# A nanobody against a Gordonia transporter, one substitution at a time

The starting design is a 124-residue nanobody (VHH) that rests its CDR2 and CDR3 loops against a transporter from Gordonia. The target sequence may be just one domain of that protein.

Target: MKLSIRNQLAGEVVSVTLGAVNATIKVRLDGGDQIVTSSITKEAAEELGLAEGSRVFALVKASEVSIGVPD

Starting design: QVQLQESGGGLVQAGGSLRLSCTTSGRTSGINLESWFRQAPGEEREFVGAIVVDSGRTYYADSVKGRFTISRDNAKNTFYLQMNSLKTEDTAVYYCAAKSGNTMSLRARKFDYWGQGTQVTVSS

Co-folded model of the target and the binder:
Amino acid sequence: MKLSIRNQLAGEVVSVTLGAVNATIKVRLDGGDQIVTSSITKEAAEELGLAEGSRVFALVKASEVSIGVPD
Amino acid sequence: QVQLQESGGGLVQAGGSLRLSCTTSGRTSGINLESWFRQAPGEEREFVGAIVVDSGRTYYADSVKGRFTISRDNAKNTFYLQMNSLKTEDTAVYYCAAKSGNTMSLRARKFDYWGQGTQVTVSS
């Protein structure tokens, strides 16, 4: 499958927390210790077979990446 | 205080089938994952498969996909491992395990409750 999403960040799932209808996925990005958080449906997380240790890509459209400047 | 007991192990010829059962008892209301692990002599305990208790979604190790199936019977507090097309490398002690909480981990150290194990031997 090819994706139009510009930011495709490789990483490893460090936690999957299942709520009633959603799942919170935390991904450690390759190359360092940065963590990206994703919130998806519980059904999607289960269909994707996500668990701690899963190799994944965090996918973010360019328009959804905001830039902040530290003080 | 959850107790697990495996049954159904034994000797089977390669290509054959065997079904393992794991009966759960005690305070099971917090259990989110029920799983099978196996350990061959001289090896570490290896994940085989798991079922998410509330959704029925299953997870399998690559080495057993398409050959093994996990299911559960809520009325009997029992979950099963159906093993088909058995190979000699499937020979191991099989353990059932259960994990409480709401996180998804398939690592043995994250499982809270364990059975004593049942021997499966696949002969050529």
């Amino acid at each position: 499958m090819k994706l139009s999403i510009r930011n495709q960040l490789a990483g490893e799932v460090v936690s999957v927390t299942l709520g009633a209808v959603n799942a919170t996925i935390k991904v450690r990005l390759d190359g360092g210790d940065q963590i990206v958080t994703s919130s998806i449906t519980k059904e999607a997380a289960e269909e994707l077979g996500l668990a701690e240790g899963s190799r994944v890509f965090a996918l973010v459209k360019a328009s959804e990446v905001s830039i902040g400047v530290p003080d | 205080q959850v107790q697990l007991q495996e049954s159904g192990g034994g000797l089977v010829q390669a290509g054959g089938s065997l079904r393992l059962s794991c009966t759960t008892s005690g305070r099971t209301s917090g259990i989110n994952l029920e799983s099978w692990f196996r350990q061959a002599p001289g090896e570490e305990r290896e994940f085989v498969g798991a079922i998410v208790v509330d959704s029925g979604r299953t997870y399998y190790a690559d080495s057993v996909k398409g050959r093994f199936t996990i299911s559960r019977d809520n009325a009997k507090n029992t979950f099963y491992l159906q093993m088909n097309s058995l190979k000699t490398e499937d020979t191991a002690v099989y353990y059932c395990a259960a994990k409480s909480g709401n996180t998804m981990s398939l690592r043995a150290r994250k499982f809270d409750y364990w059975g004593q194990g049942t021997q499966v031997t696949v002969s050529s």

Both the structures and the effect of each substitution are computed predictions, not measurements. Numbering is sequential along each chain, with no antibody scheme.

In CDR3, binder Asn102 makes a backbone hydrogen bond with target Leu18, and binder Met104 does likewise with target Val16 and Glu52. Binder Ser105, Leu106 and Arg107 gather around the target loop carrying Ala51 and Glu52. In CDR2, binder Asp54, Ser55 and Arg57 meet the target's helical residues Lys42, Glu46 and Glu47, while binder Tyr59 lies against target Gly49.

## 1. Arginine 107 to tyrosine

Changing binder arginine 107 to tyrosine is predicted to improve binding. The arginine forms salt bridges with target Glu12 and Glu52, and the tyrosine gives up both while still leaning on Glu52. A broad ring may cover this surface well enough to outweigh the lost charge pairs. This mutant becomes the best design so far.

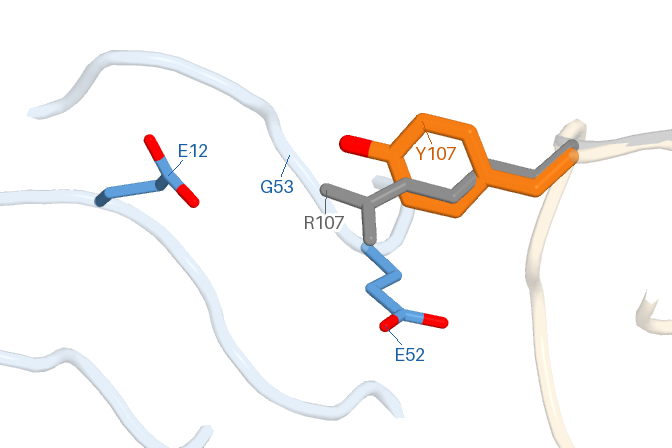
Binder arginine 107 (gray) to tyrosine (orange), with target Glu12, Glu52 and Gly53 in blue. These views use one predicted model apiece and draw its polar contacts as dashes; some don't hold up in repeat predictions, and the text doesn't count them.

## 2. Tyrosine 59 to leucine

With tyrosine 59 changed to leucine, the nanobody is expected to bind less tightly than the best design so far. Both side chains touch target Gly49, and some CDR3 contacts shift. Glycine leaves its backbone exposed, which probably suits a flat ring better than a branched side chain. Tyr59 stays.

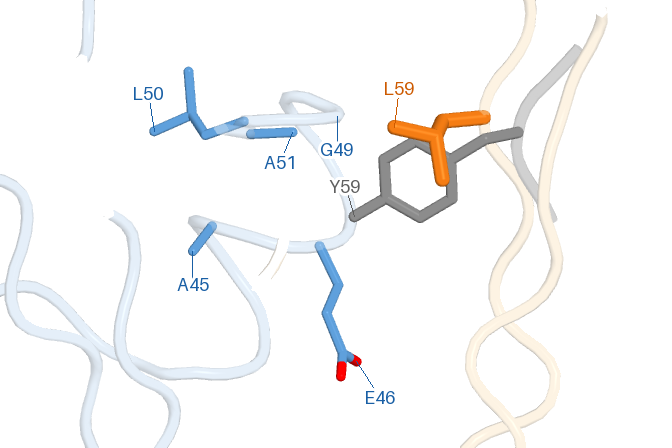
Binder tyrosine 59 to leucine, with target Glu46, Gly49 and Leu50.

## 3. Asparagine 102 to phenylalanine

Next is binder asparagine 102 to phenylalanine, and predicted affinity falls sharply. The asparagine pairs backbone to backbone with target Leu18, but the mutant cannot be placed reliably on the target, leaving no new contacts to compare. Asn102 is kept.

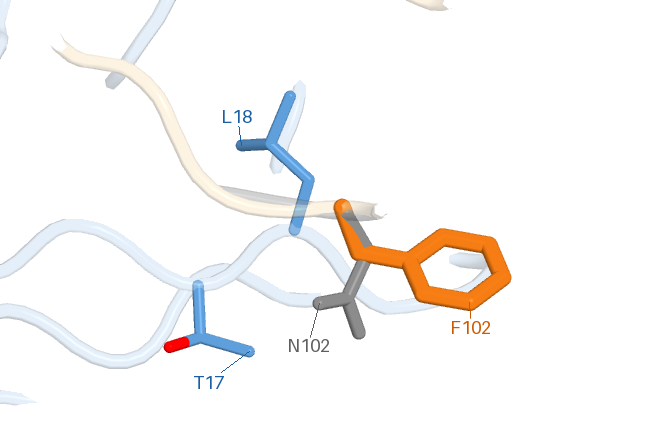
Binder asparagine 102 to phenylalanine, beside target Thr17 and Leu18.

## 4. Tyrosine 107 to methionine

If binder tyrosine 107 goes to methionine, modelled binding weakens. Either residue rests against target Glu52, so contact alone does not separate them. A rigid ring may offer a better packing surface than a flexible chain, and the tyrosine remains.

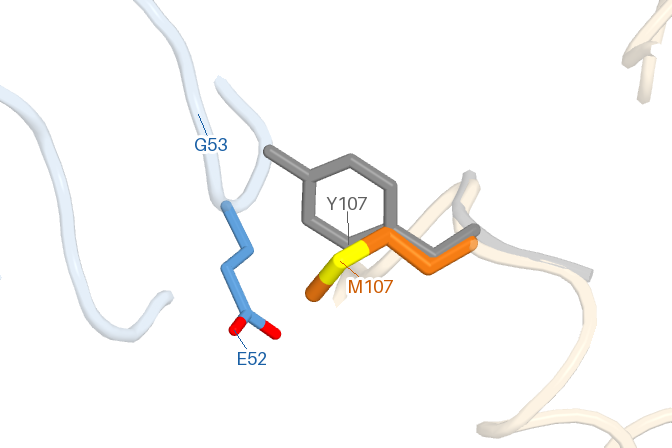
Binder tyrosine 107 to methionine, with target Glu52 and Gly53.

## 5. Methionine 104 to valine

The mutant with methionine 104 changed to valine is predicted to hold the target less firmly. Valine preserves the backbone bonds to target Val16 and Glu52 and still touches target Val16, Leu18 and Ala51. Binder Tyr59 even gains a hydrogen bond to the backbone of target Leu50. The shorter side chain presumably fills the hydrophobic patch less well. Met104 stays.

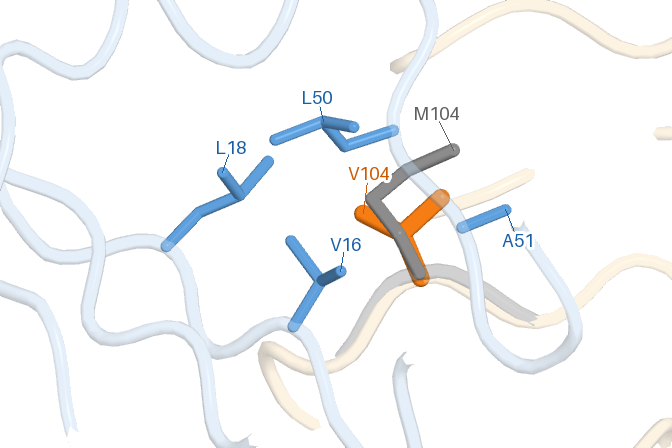
Binder methionine 104 to valine, among target Val16, Leu18, Leu50 and Ala51.

## 6. Tyrosine 59 to threonine

For binder tyrosine 59 to threonine, computed affinity is far lower. The ring lay on target Gly49, whereas the mutant has no dependable binding arrangement. Together with the leucine result, this suggests that the site prefers a large, flat side chain. The substitution is dropped.

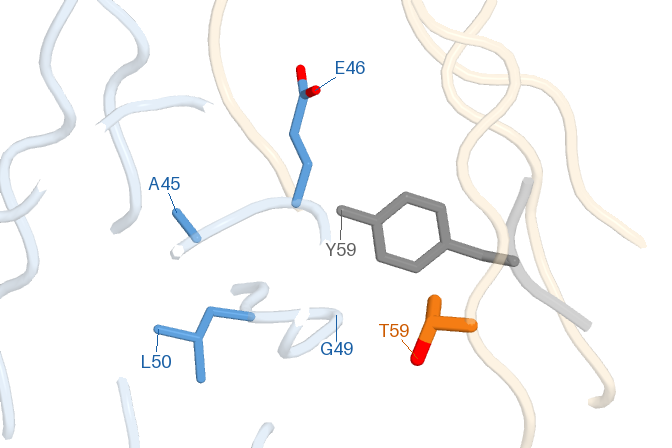
Binder tyrosine 59 to threonine, near target Ala45, Glu46, Gly49 and Leu50.

## 7. Serine 105 to lysine

Switching binder serine 105 to lysine is expected to compromise binding severely. Serine sits against target Glu52 and hydrogen-bonds to it. Lysine looks like a natural partner for glutamate, yet the mutant's placement is uncertain, perhaps because the long side chain lacks room. Ser105 is retained.

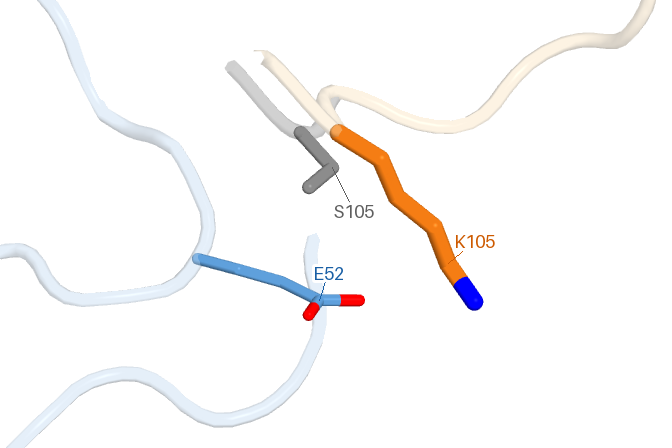
Binder serine 105 to lysine, with target Glu52.

## 8. Lysine 110 to arginine

With lysine 110 changed to arginine, the nanobody is predicted to bind more tightly than the best design so far. This CDR3 position forms a salt bridge with target Glu52 both before and after. Arginine's planar guanidinium group may meet the carboxylate with better geometry. Arg110 is carried forward alongside Tyr107.

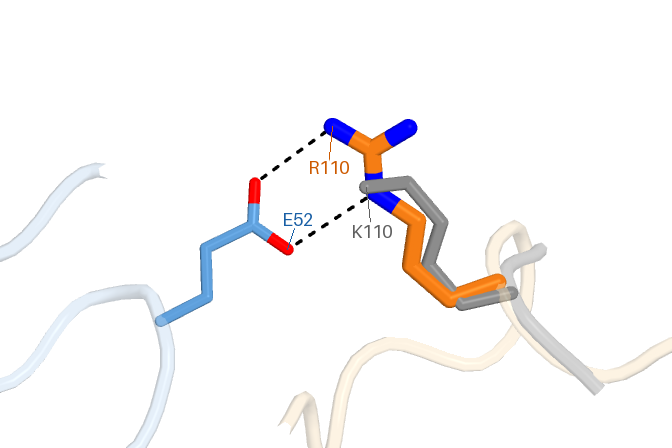
Binder lysine 110 to arginine, with target Glu52.

## 9. Methionine 104 to histidine

Binder methionine 104 to histidine brings a large drop in predicted affinity. Methionine nestles among target Val16, Leu18 and Ala51, while the histidine mutant yields no trustworthy complex. A polar, rigid ring is plausibly a poor match for those nonpolar neighbours. Methionine keeps its place.

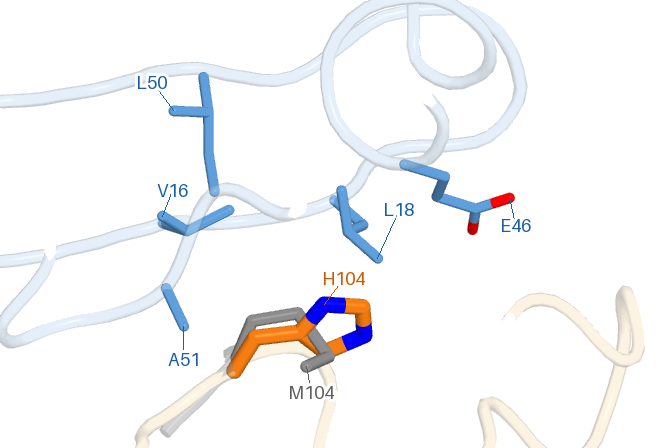
Binder methionine 104 to histidine, with target Val16, Leu18, Leu50 and Ala51.

## 10. Asparagine 102 to phenylalanine, with Arg110 present

If binder asparagine 102 goes to phenylalanine in this background, modelled binding again suffers badly. This time the mutant can be placed, and its backbone bond to target Leu18 survives, so the contacts do not explain the loss. Asn102 stays.

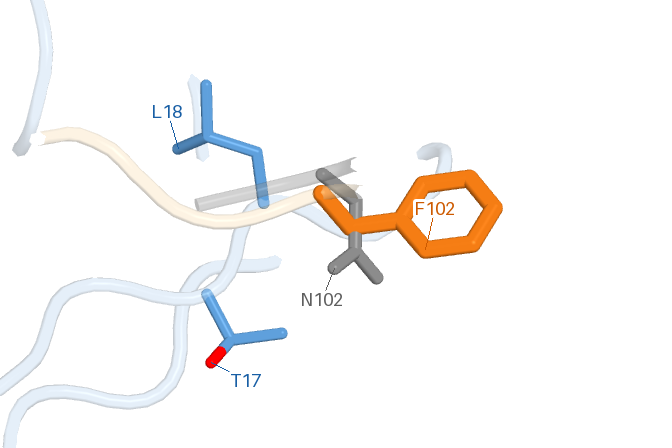
Binder asparagine 102 to phenylalanine, with target Thr17 and Leu18.

## 11. Tyrosine 59 to threonine, with Arg110 present

The mutant with tyrosine 59 changed to threonine is expected to bind far more weakly than the best design so far. Threonine hardly reaches target Gly49, which the ring covered. Binder Arg57 also trades its hydrogen bonds to the backbone of target Glu46 and Glu47 for a salt bridge with Glu47. New hydrogen bonds from CDR3 apparently cannot make up for the missing ring, and the tyrosine is kept.

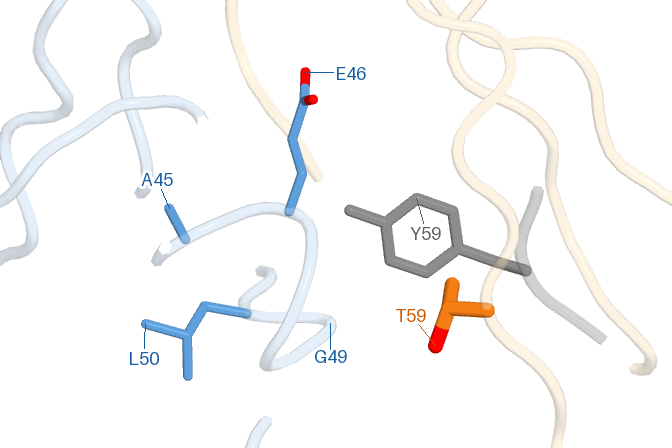
Binder tyrosine 59 to threonine, beside target Glu46, Gly49 and Leu50.

## 12. Leucine 106 to phenylalanine

Next is binder leucine 106 to phenylalanine, and predicted affinity rises sharply. Both residues lie on target Ala51, but the larger ring may cover that small nonpolar residue more fully. CDR2 adjusts too: binder Tyr59 gains a hydrogen bond to the backbone of target Glu46, while binder Arg57 loses its bonds to the backbone of target Glu46 and Glu47. Phe106 joins the best design so far.

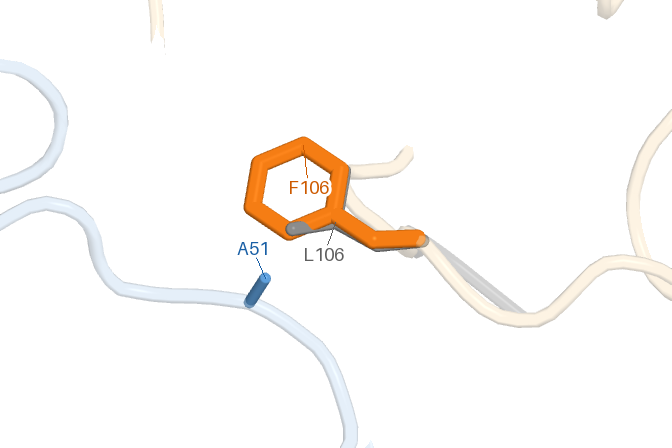
Binder leucine 106 to phenylalanine, with target Ala51.

## 13. Valine 52 to histidine

Changing binder valine 52 to histidine is predicted to impair binding. This CDR2 valine only grazes target Glu46, and histidine adds just a faint contact with target Leu18. Meanwhile, binder Asp54 loses its salt bridge to target Lys42, and binder Ser55 its hydrogen bond to target Glu46. The extra bulk may displace the loop, costing more than is gained by parting Asp54 from the like-charged Glu46. Val52 remains.

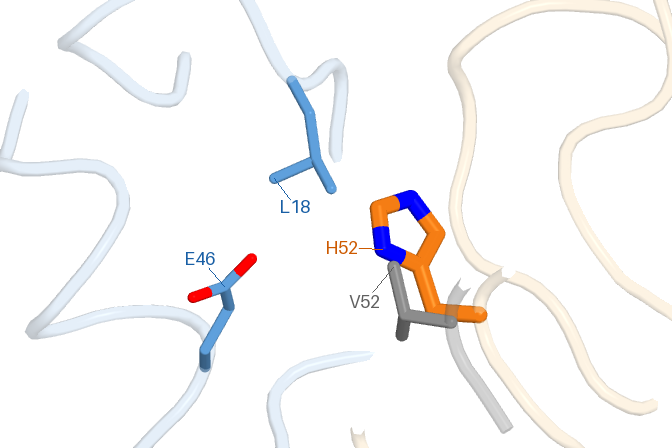
Binder valine 52 to histidine, with target Leu18 and Glu46.

## 14. Tyrosine 107 to threonine

With tyrosine 107 changed to threonine, the nanobody is expected to bind much less tightly. The ring now spans target Glu52 and Gly53, whereas threonine merely brushes Glu52. That fits the idea that this position needs broad coverage. Tyr107 stays.

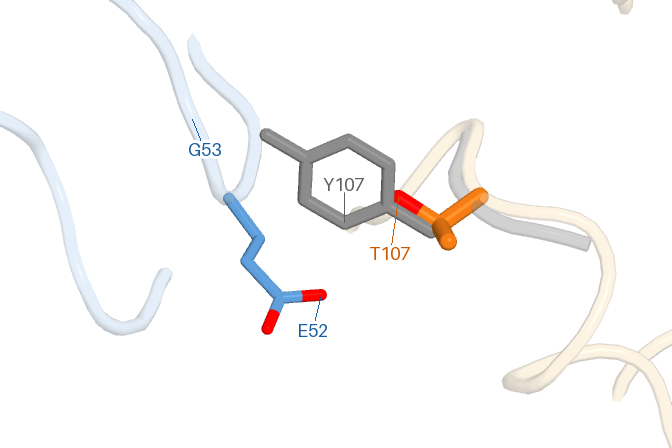
Binder tyrosine 107 to threonine, beside target Glu52 and Gly53.

## 15. Methionine 104 to valine, with Phe106 and Arg110 present

For binder methionine 104 to valine, computed affinity again declines. The position keeps its target partners, but binder Tyr59 and Asn102 each lose a hydrogen bond to the target backbone, at Glu46 and Leu18 respectively. A loss in both backgrounds suggests that methionine's reach matters, and it is retained.

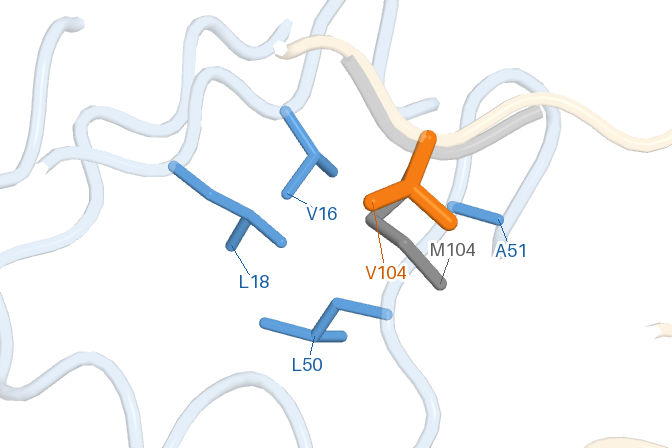
Binder methionine 104 to valine, with target Val16, Leu18 and Ala51.

## 16. Serine 105 to lysine, with Phe106 and Arg110 present

If binder serine 105 goes to lysine here, predicted binding is once more far worse. Serine's hydrogen bond and close fit with target Glu52 give way to a complex too uncertain to interpret. Small size may count for more than complementary charge, and Ser105 stays.

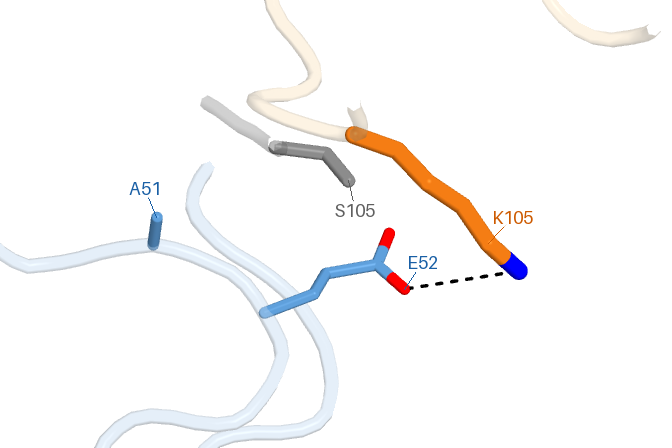
Binder serine 105 to lysine, near target Ala51 and Glu52.

## The best design and what this target wants

The best design overall is mutant 12, which combines arginine 107 to tyrosine, lysine 110 to arginine and leucine 106 to phenylalanine. Its interface is modelled with confidence, and it is predicted to bind far better than the starting design.

Final design: QVQLQESGGGLVQAGGSLRLSCTTSGRTSGINLESWFRQAPGEEREFVGAIVVDSGRTYYADSVKGRFTISRDNAKNTFYLQMNSLKTEDTAVYYCAAKSGNTMSFYARRFDYWGQGTQVTVSS

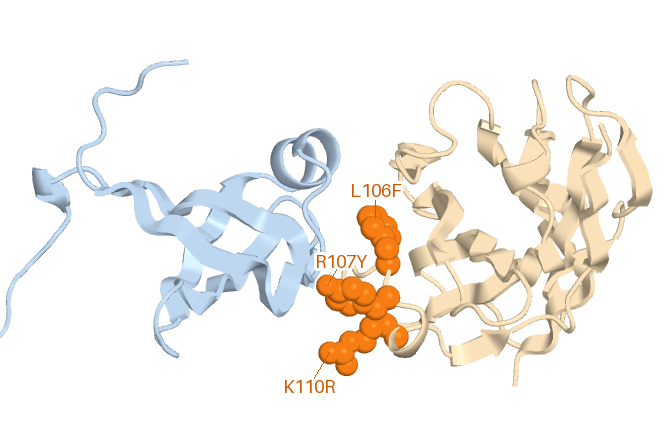
The final complex, with the target pale blue, the binder pale orange and the side chains that differ from the start as orange spheres.

The predictions favor a CDR3 that pairs its backbone with target Val16, Leu18 and Glu52 and places a long, nonpolar methionine at binder position 104. They favor aromatic rings over the target's small residues: Tyr59 on target Gly49, Phe106 on target Ala51, and Tyr107 across target Gly53 and neighbouring Glu52.

Target Glu52 is also the polar hub, taking a hydrogen bond from binder Ser105 and salt bridges from binder Arg109 and Arg110. In CDR2, binder Asp54 and Ser55 supply polar partners for target Lys42 and Glu46.

On the binder, the predictions disfavor histidine at 52, phenylalanine in place of Asn102, valine or histidine at 104, and losing the ring at 59 or 107. Nor do they reward positive charge everywhere on this acidic surface: arginine is favored at 110, but serine is preferred to lysine at 105, and tyrosine to arginine at 107.